# Nanobody design against an Arcobacteraceae antibiotic biosynthesis monooxygenase

Target sequence: MHIVLRKFKVEKGFLKKLSEKFLNDSDIQKADGFIKMEFFSNEKKVDFDTGILKIYWESKDSFSKWKKSPDHVEGHKDNKGLPKEVVDITIESYEFVAERIKG

Starting nanobody, numbered sequentially: QVQLVESGGGLVQPGGRLRLSCAASGFVRLIGEMQWYRQSPGTERELVAAIILAIGDTDYGDSVKGRFTISRDNAKTTVYLEMNSLKPEDTATYYCSADTSFPYYWGRGTQVTVSS

This is the structural model for those sequences.
């Protein structure tokens, strides 16, 4: 299982709107090998809020196929502006190793 | 916003080499991943290579794996595509793209022609 993290630094109060944009407007939920996406927040800092979009893929190959797909490519064809409230974006990826669940 | 400028395309013989460059400017702190795509006449745009800027993880299209290498500058604002063992099938317009999580930004493309 392959995990992609998109980490956002945004102006205070913007995370709700950001999360709604990702969770309401995506062709990604139809992609083969997509499992789910989750949004997390940390609003403890004074000057910025931090958000994390966590996207779960069955495999790195599934994520790679999504990036190559016509729907992905066509969906990103136009250069559109970013919200001015977004200050920084970092992408990271990980392979799932293990979990522990309440028994 | 973000601007992308590709360079390094040209005419080369089969078996040859080229190095493409893509310089990003503007709000580059919003770029998480950069990619190379290509498109031949009559085909859809296809992923050639991608690199996650923060961690250097790469991905390659099946037809170029082992022949092409994507890399990044330490400043994270420029990516390169080293193209080796070029084939006539590699003839295409090569586009640089930048993933900012909402829209991708696209360059205007650079032509690569592999012909005798």
């Amino acid at each position: 299982m392959h995990i992609v993290l998109r980490k956002f630094k945004v102006e205070k109060g913007f995370l709700k709107k950001l999360s709604e944009k990702f969770l309401n407007d995506s062709d990604i939920q139809k992609a083969d090998g997509f499992i789910k996406m989750e949004f997390f927040s940390n609003e403890k800092k004074v000057d910025f809020d931090t958000g994390i979009l966590k996207i779960y893929w069955e495999s790195k190959d599934s994520f790679s196929k999504w990036k190559k797909s016509p729907d992905h490519v066509e969906g990103h064809k136009d250069n559109k502006g970013l919200p001015k409230e977004v200050v920084d974006i970092t992408i990271e990826s990980y392979e799932f190793v293990a979990e522990r669940i309440k028994g | 916003q973000v601007q992308l400028v590709e360079s390094g395309g040209g005419l080369v013989q089969p078996g040859g080499r080229l190095r493409l460059s893509c310089a990003a400017s503007g709000f580059v702190r919003l770029i998480g991943e950069m990619q190379w795509y290509r498109q031949s006449p009559g085909t859809e745009r296809e992923l050639v290579a991608a690199i996650i800027l923060a961690i250097g993880d790469t991905d390659y299209g099946d037809s170029v794996k082992g022949r092409f290498t994507i890399s990044r500058d330490n400043a994270k604002t420029t990516v390169y595509l080293e193209m080796n063992s070029l084939k006539p099938e590699d003839t295409a317009t090569y586009y640089c793209s930048a993933d900012t999580s909402f829209p991708y930004y696209w360059g205007r493309g650079t032509q690569v022609t592999v012909s005798s």

All structures and binding outcomes here are computed predictions rather than measurements.

## Trial 1: G32->S, T58->F, D59->E

The model says G32->S, T58->F and D59->E greatly weaken the interface, leaving no reliable binding mode. In the starting binder, G32 (CDR1) and T58 (CDR2) only graze the target, while D59 hydrogen-bonds to target S64 and pairs with K67. Each substitution adds bulk, so crowding is plausible, but none is isolated.

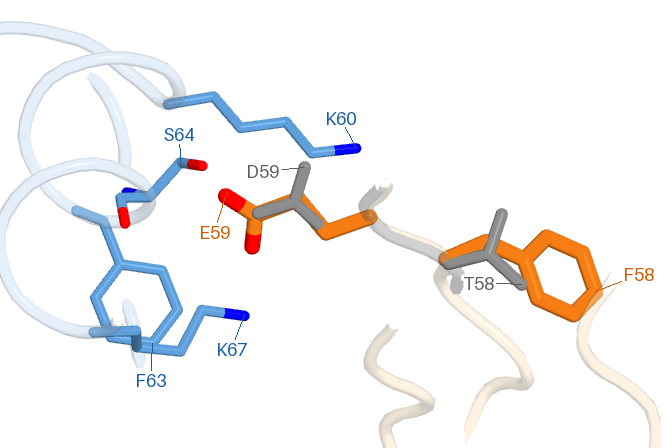
D59->E and T58->F overlaid on the earlier pose near target K60, S64 and K67, with old side chains gray, new ones orange and target residues blue. Each close-up shows one of several predicted models, with close polar atoms joined by dashes; the description keeps to bonds found in a majority of the models.

## Trial 2: L30->A

The predicted verdict on L30->A is much worse, with no dependable pose. This CDR1 leucine lies against target L82 and the stretch from V86 to I89. Alanine probably leaves too much of that largely hydrophobic patch uncovered in this background.

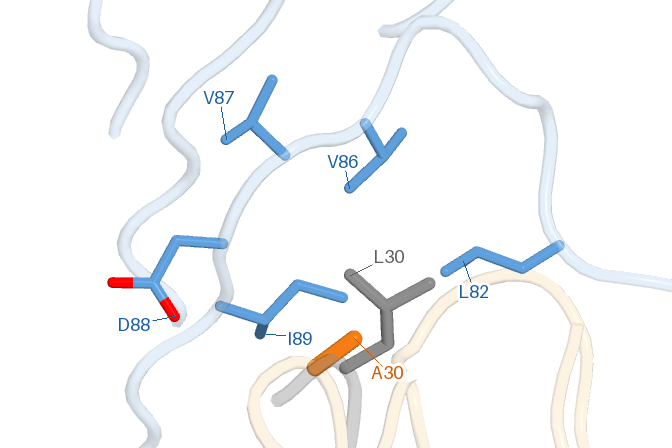
L30->A beside target L82 and V86 to I89.

## Trial 3: L30->R, P103->S

With L30->R and P103->S, the binder is expected to bind about as before. Arginine keeps contact with target L82, V86 and I89 and hydrogen-bonds to the V86 and V87 backbone. In CDR3, S103 reaches target N79 as well as K80, while binder F102 loses its backbone bond to target H76. Gains and losses may cancel, and the starting design remains the current lead.

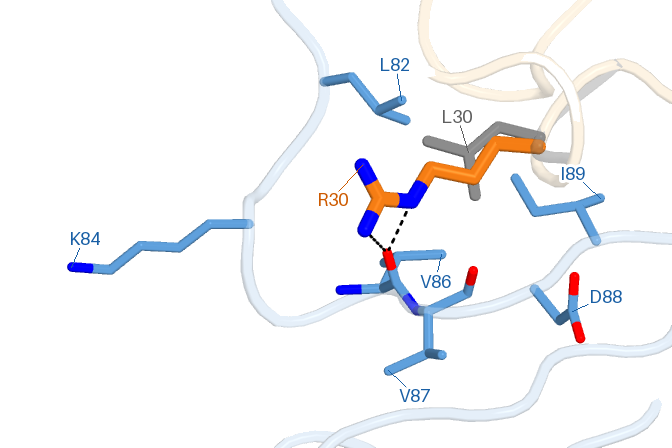
L30->R beside target L82, V86, V87 and I89.

## Trial 4: L30->W, T100->I

L30->W and T100->I sharply weaken predicted binding, and the model cannot place the binder with confidence. Both original residues touch target L82, from CDR1 and CDR3 respectively. Enlarging them together may overfill that space.

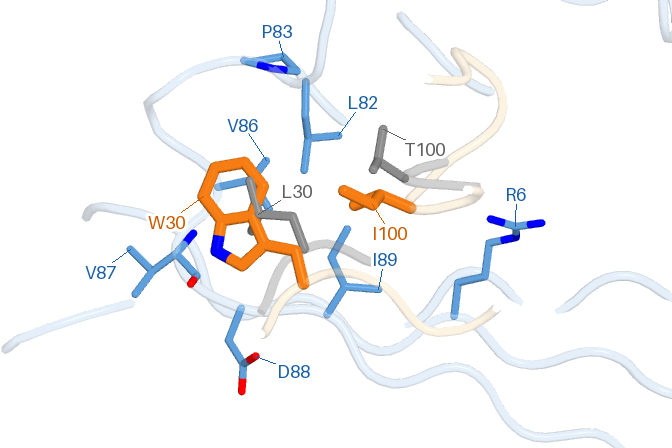
L30->W and T100->I near target R6, L82 and I89.

## Trial 5: R29->K, A54->P, Y104->S

For R29->K, A54->P and Y104->S, the computed change in binding is a large decrease, with no credible complex. Binder R29 bonds to target I89 through its backbone, which lysine could also do. Proline may distort CDR2, and serine removes the ring that meets target H72 and H76. Their effects cannot be separated.

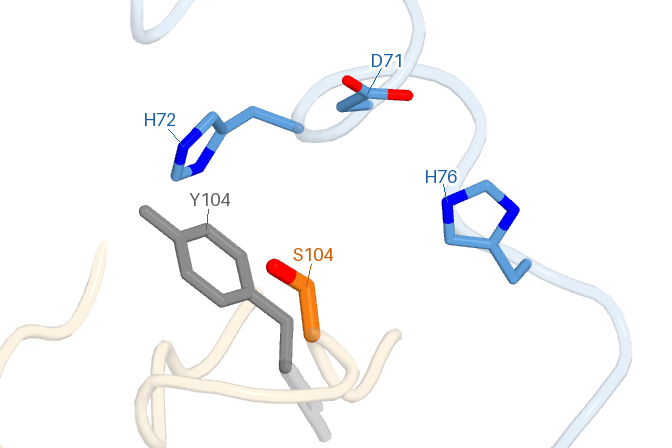
Y104->S near target H72 and H76.

## Trial 6: E33->R, I52->L, Y104->F

The model says E33->R, I52->L and Y104->F badly weaken the interface, and its pose is unreliable. Binder E33 forms a salt bridge with target K67, so charge reversal is a natural suspect. However, leucine also reshapes the contact with target I91, and phenylalanine lacks the hydroxyl that bonds to target H72.

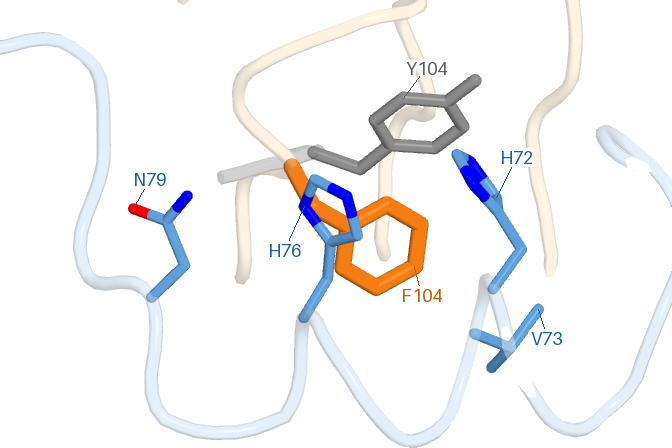
Y104->F near target H72, V73 and H76.

## Trial 7: L30->A, T58->Q, P103->A

In a word, the prediction for L30->A, T58->Q and P103->A is better, and this variant becomes the current lead. A30 touches only target L82 and I89, but binder F27 now covers V86 and V87. A103 shifts from target K80 to N79 and G81, while Q58 still just brushes K60. Binder F102 and Y104 lose their hydrogen bonds to target H76 and H72.

Because L30->A fares poorly alone, its partners must matter. Both tolerated changes at position 30 accompany removal of P103, suggesting that a freer CDR3 lets the loops resettle.

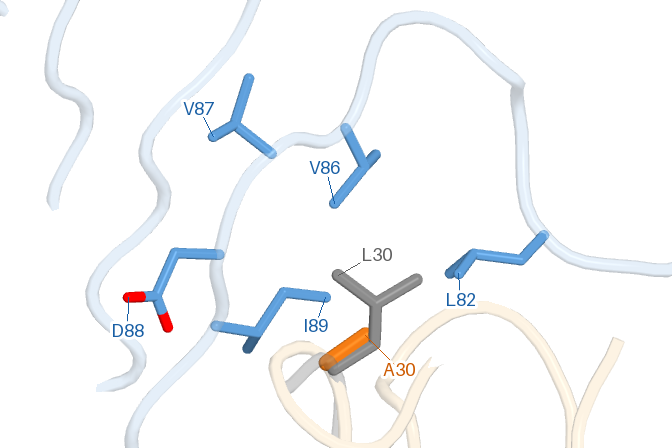
L30->A, in the triple variant, beside target L82, V86, V87 and I89.

## Trial 8: Q35->I

Once Q35->I is made, the binder is predicted to bind more tightly, and the substitution is kept. Neither residue at this CDR1 position makes a lasting target contact. Elsewhere, binder R29 and D59 gain salt bridges with target D88 and K68, and binder L47 meets K67. The benefit appears indirect, perhaps through better support for the loops.

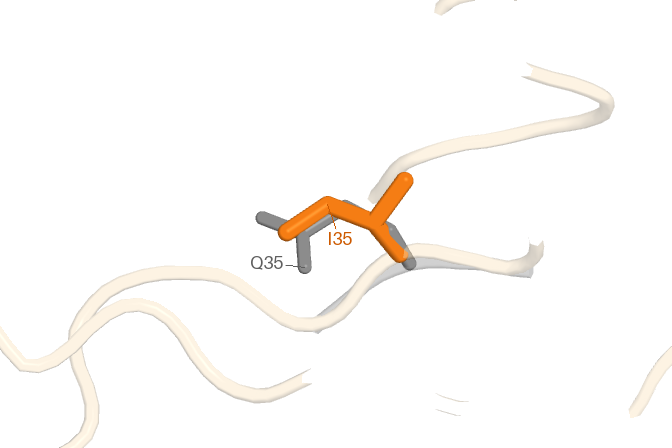
Q35->I, with no target residue close enough to draw.

## Trial 9: I55->L, S101->T, F102->L

I55->L, S101->T and F102->L leave predicted binding roughly as is, so the current lead stays. L55 keeps target E92 and trades S93 for Y94. T101 preserves the hydrogen bond to target R6. L102 still occupies the hydrophobic pocket around target F8, L18 and F22, though it loses L82 and V86, and binder R29 loses its backbone bond to I89. Similar chemistry seems sufficient here.

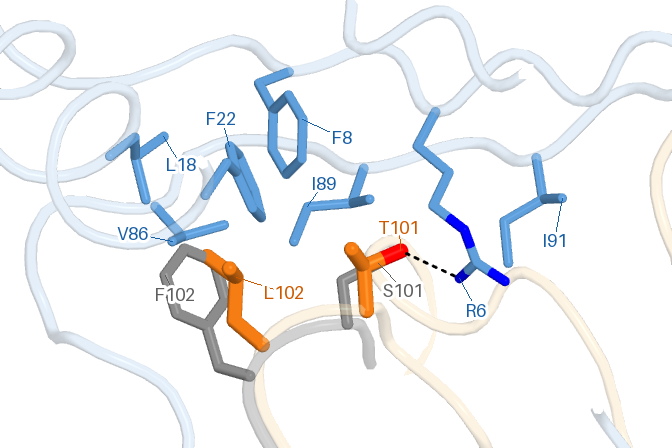
F102->L and S101->T among target R6, F8, L18 and F22.

## Trial 10: R29->T, D99->S, F102->S

The computed change for R29->T, D99->S and F102->S is a steep decrease, without a trustworthy pose. The substitutions remove the charges that pair with target D88 and R6 and put a small polar group in the hydrophobic pocket. Any of these could be costly.

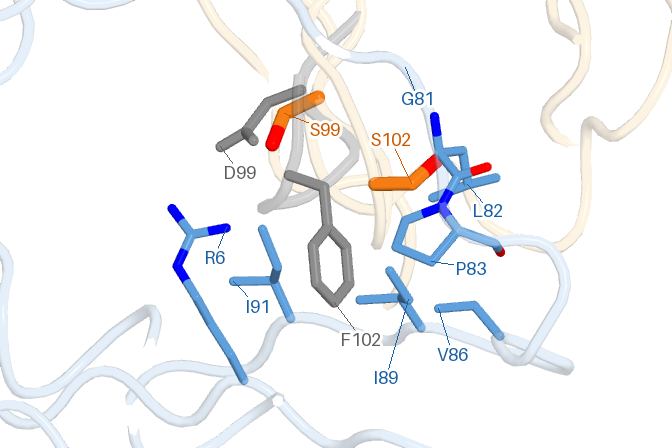
F102->S and D99->S overlaid on the earlier pose near target R6, L82, V86 and I89.

## Trial 11: I52->Q, I55->D

The model says I52->Q and I55->D strengthen the interface, and both carry forward. Q52 retains contact with target I91 and adds a hydrogen bond to S93. D55 stays against target E92 and bonds to the S93 backbone. Binder D57 leaves S93 for a salt bridge with target K60, which also gains a bond from the binder Q58 backbone. Polar side chains seem to suit this strand, though the two share the credit.

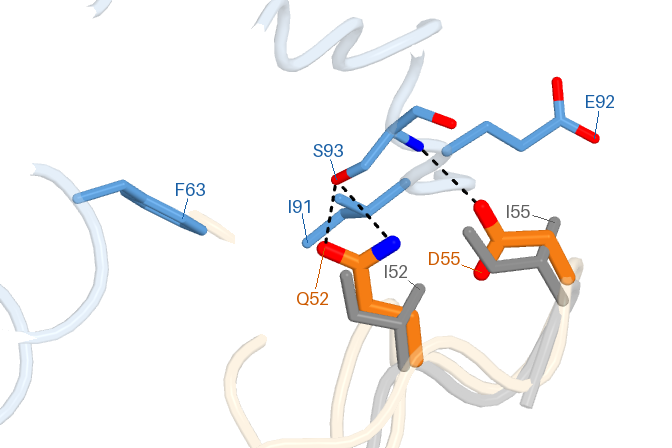
I52->Q and I55->D beside target I91, E92 and S93.

## Trial 12: Q52->W, A54->T, F102->W

Taken together, Q52->W, A54->T and F102->W are predicted to be far worse, with no convincing binding mode. W52 gives up the amide that bonds to target S93, T54 adds bulk beside target E92, and W102 may be too large for the pocket. The culprit is unresolved.

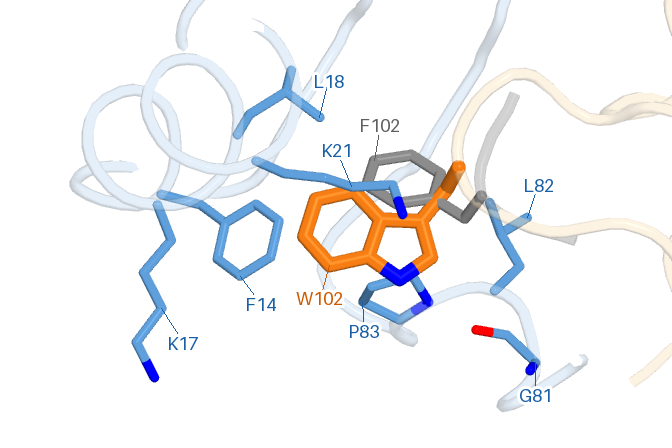
F102->W near target L18, K21, L82 and P83.

## Trial 13: D99->H

With D99->H, the binder is expected to bind much more loosely, and its placement becomes uncertain. This CDR3 aspartate forms a salt bridge with target R6. Histidine is larger and lacks the negative charge, so this lone substitution suggests that the pairing is an anchor.

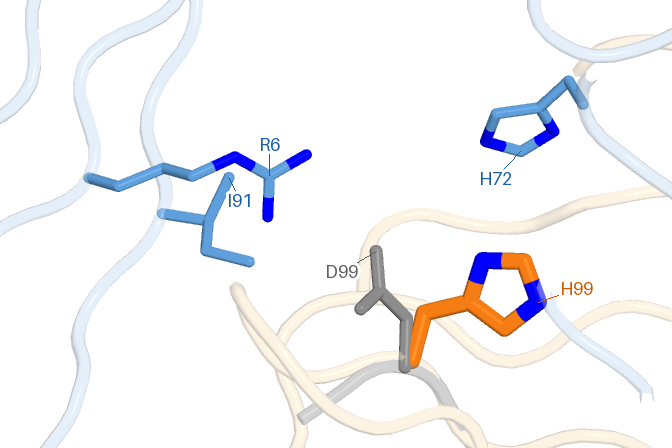
D99->H near target R6, H72 and I91.

## Trial 14: Y105->F

Y105->F leaves modelled binding about the same and is not adopted. The CDR3 tyrosine hydrogen-bonds to the backbone of target L82, whereas phenylalanine simply rests against that residue. The hydroxyl appears dispensable.

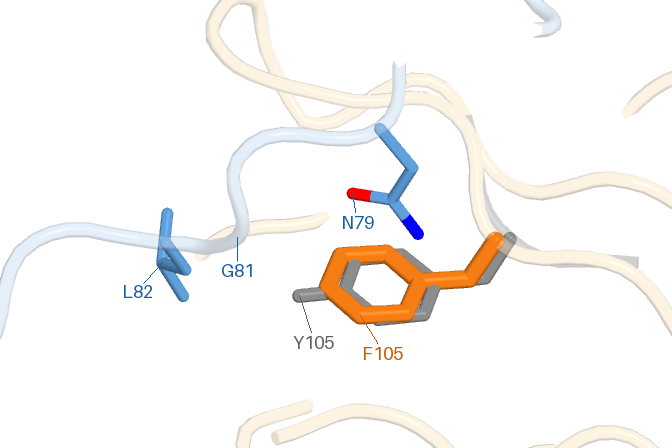
Y105->F near target N79, G81 and L82.

## Trial 15: R29->K, A54->Y, D57->Y

For R29->K, A54->Y and D57->Y, predicted binding drops sharply and the pose shifts. K29 keeps the salt bridge to target D88 but loses the backbone bond to I89. Y54 moves from target E92 to I91 and S93, as binder Q52 loses I91. Y57 touches target K60 but cannot pair with its charge. The added rings may push CDR2 out of place.

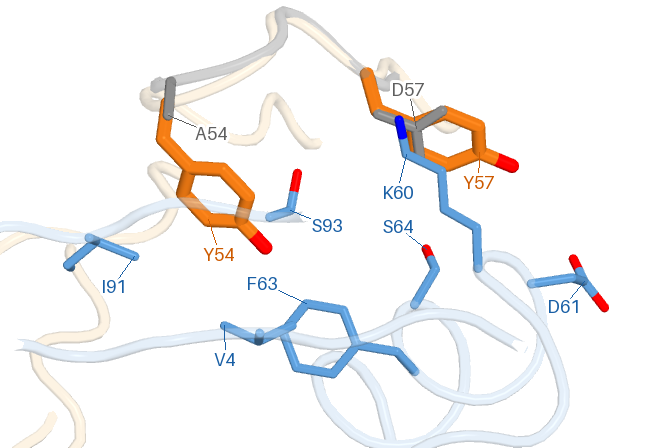
A54->Y and D57->Y near target K60, I91 and S93, with the old binder overlaid on the new pose.

## Trial 16: D59->M, D99->Y

The model says D59->M and D99->Y severely weaken the interface, leaving no well-defined complex. Methionine cannot reproduce the polar bonds to target S64, K67 and K68, and tyrosine forfeits the salt bridge with target R6. The result fits D99->H, but leaves the separate cost of changing D59 unknown.

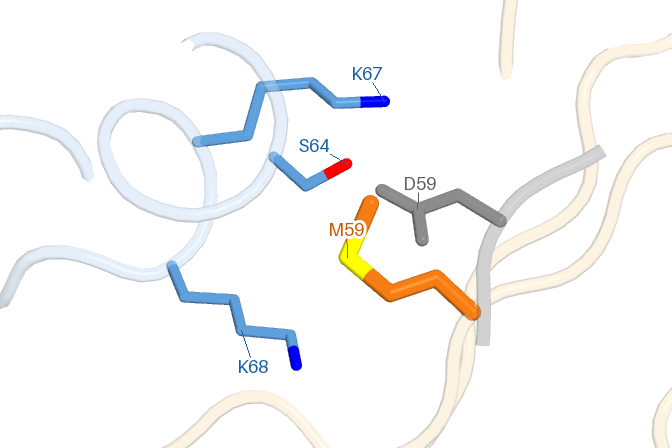
D59->M near target S64, K67 and K68.

## Final design

The best design comes from trial 11 and carries L30->A, Q35->I, I52->Q, I55->D, T58->Q and P103->A. Its predicted binding is far better than the start's, with a confidently modelled interface.

Final sequence: QVQLVESGGGLVQPGGRLRLSCAASGFVRAIGEMIWYRQSPGTERELVAAIQLADGDQDYGDSVKGRFTISRDNAKTTVYLEMNSLKPEDTATYYCSADTSFAYYWGRGTQVTVSS

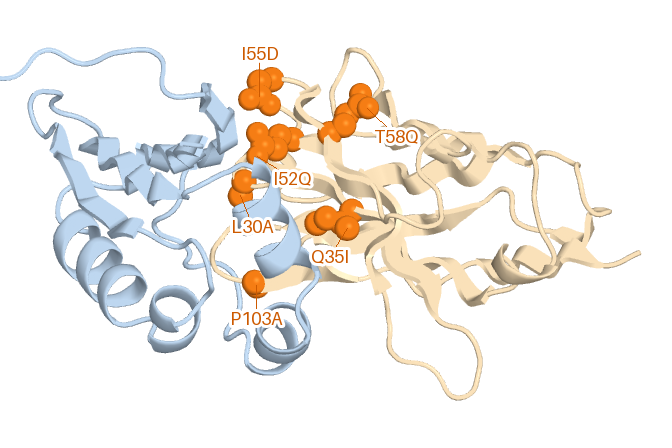
The final complex, with the target pale blue, the binder pale orange and substituted side chains as orange spheres.

## What this target wants

The predictions favor a CDR3 with aspartate at 99 facing target R6, a small hydroxyl side chain at 101, and phenylalanine or leucine at 102 in the pocket around target F8, L18 and I89. They also favor acidic binder residues at 33, 57 and 59 facing target K60, K67 and K68, and polar residues at 52 and 55 bonding to target S93. Binder F27 and A30 cover the patch at target L82 to I89, R29 pairs with D88, and I35 seems to help indirectly.

The clearest things to avoid are replacing binder D99 and shortening L30 without accompanying changes. Evidence against bulky CDR2 residues, tryptophan at 30 or 102, and charge reversal at 33 is less certain, because it comes only from combined substitutions.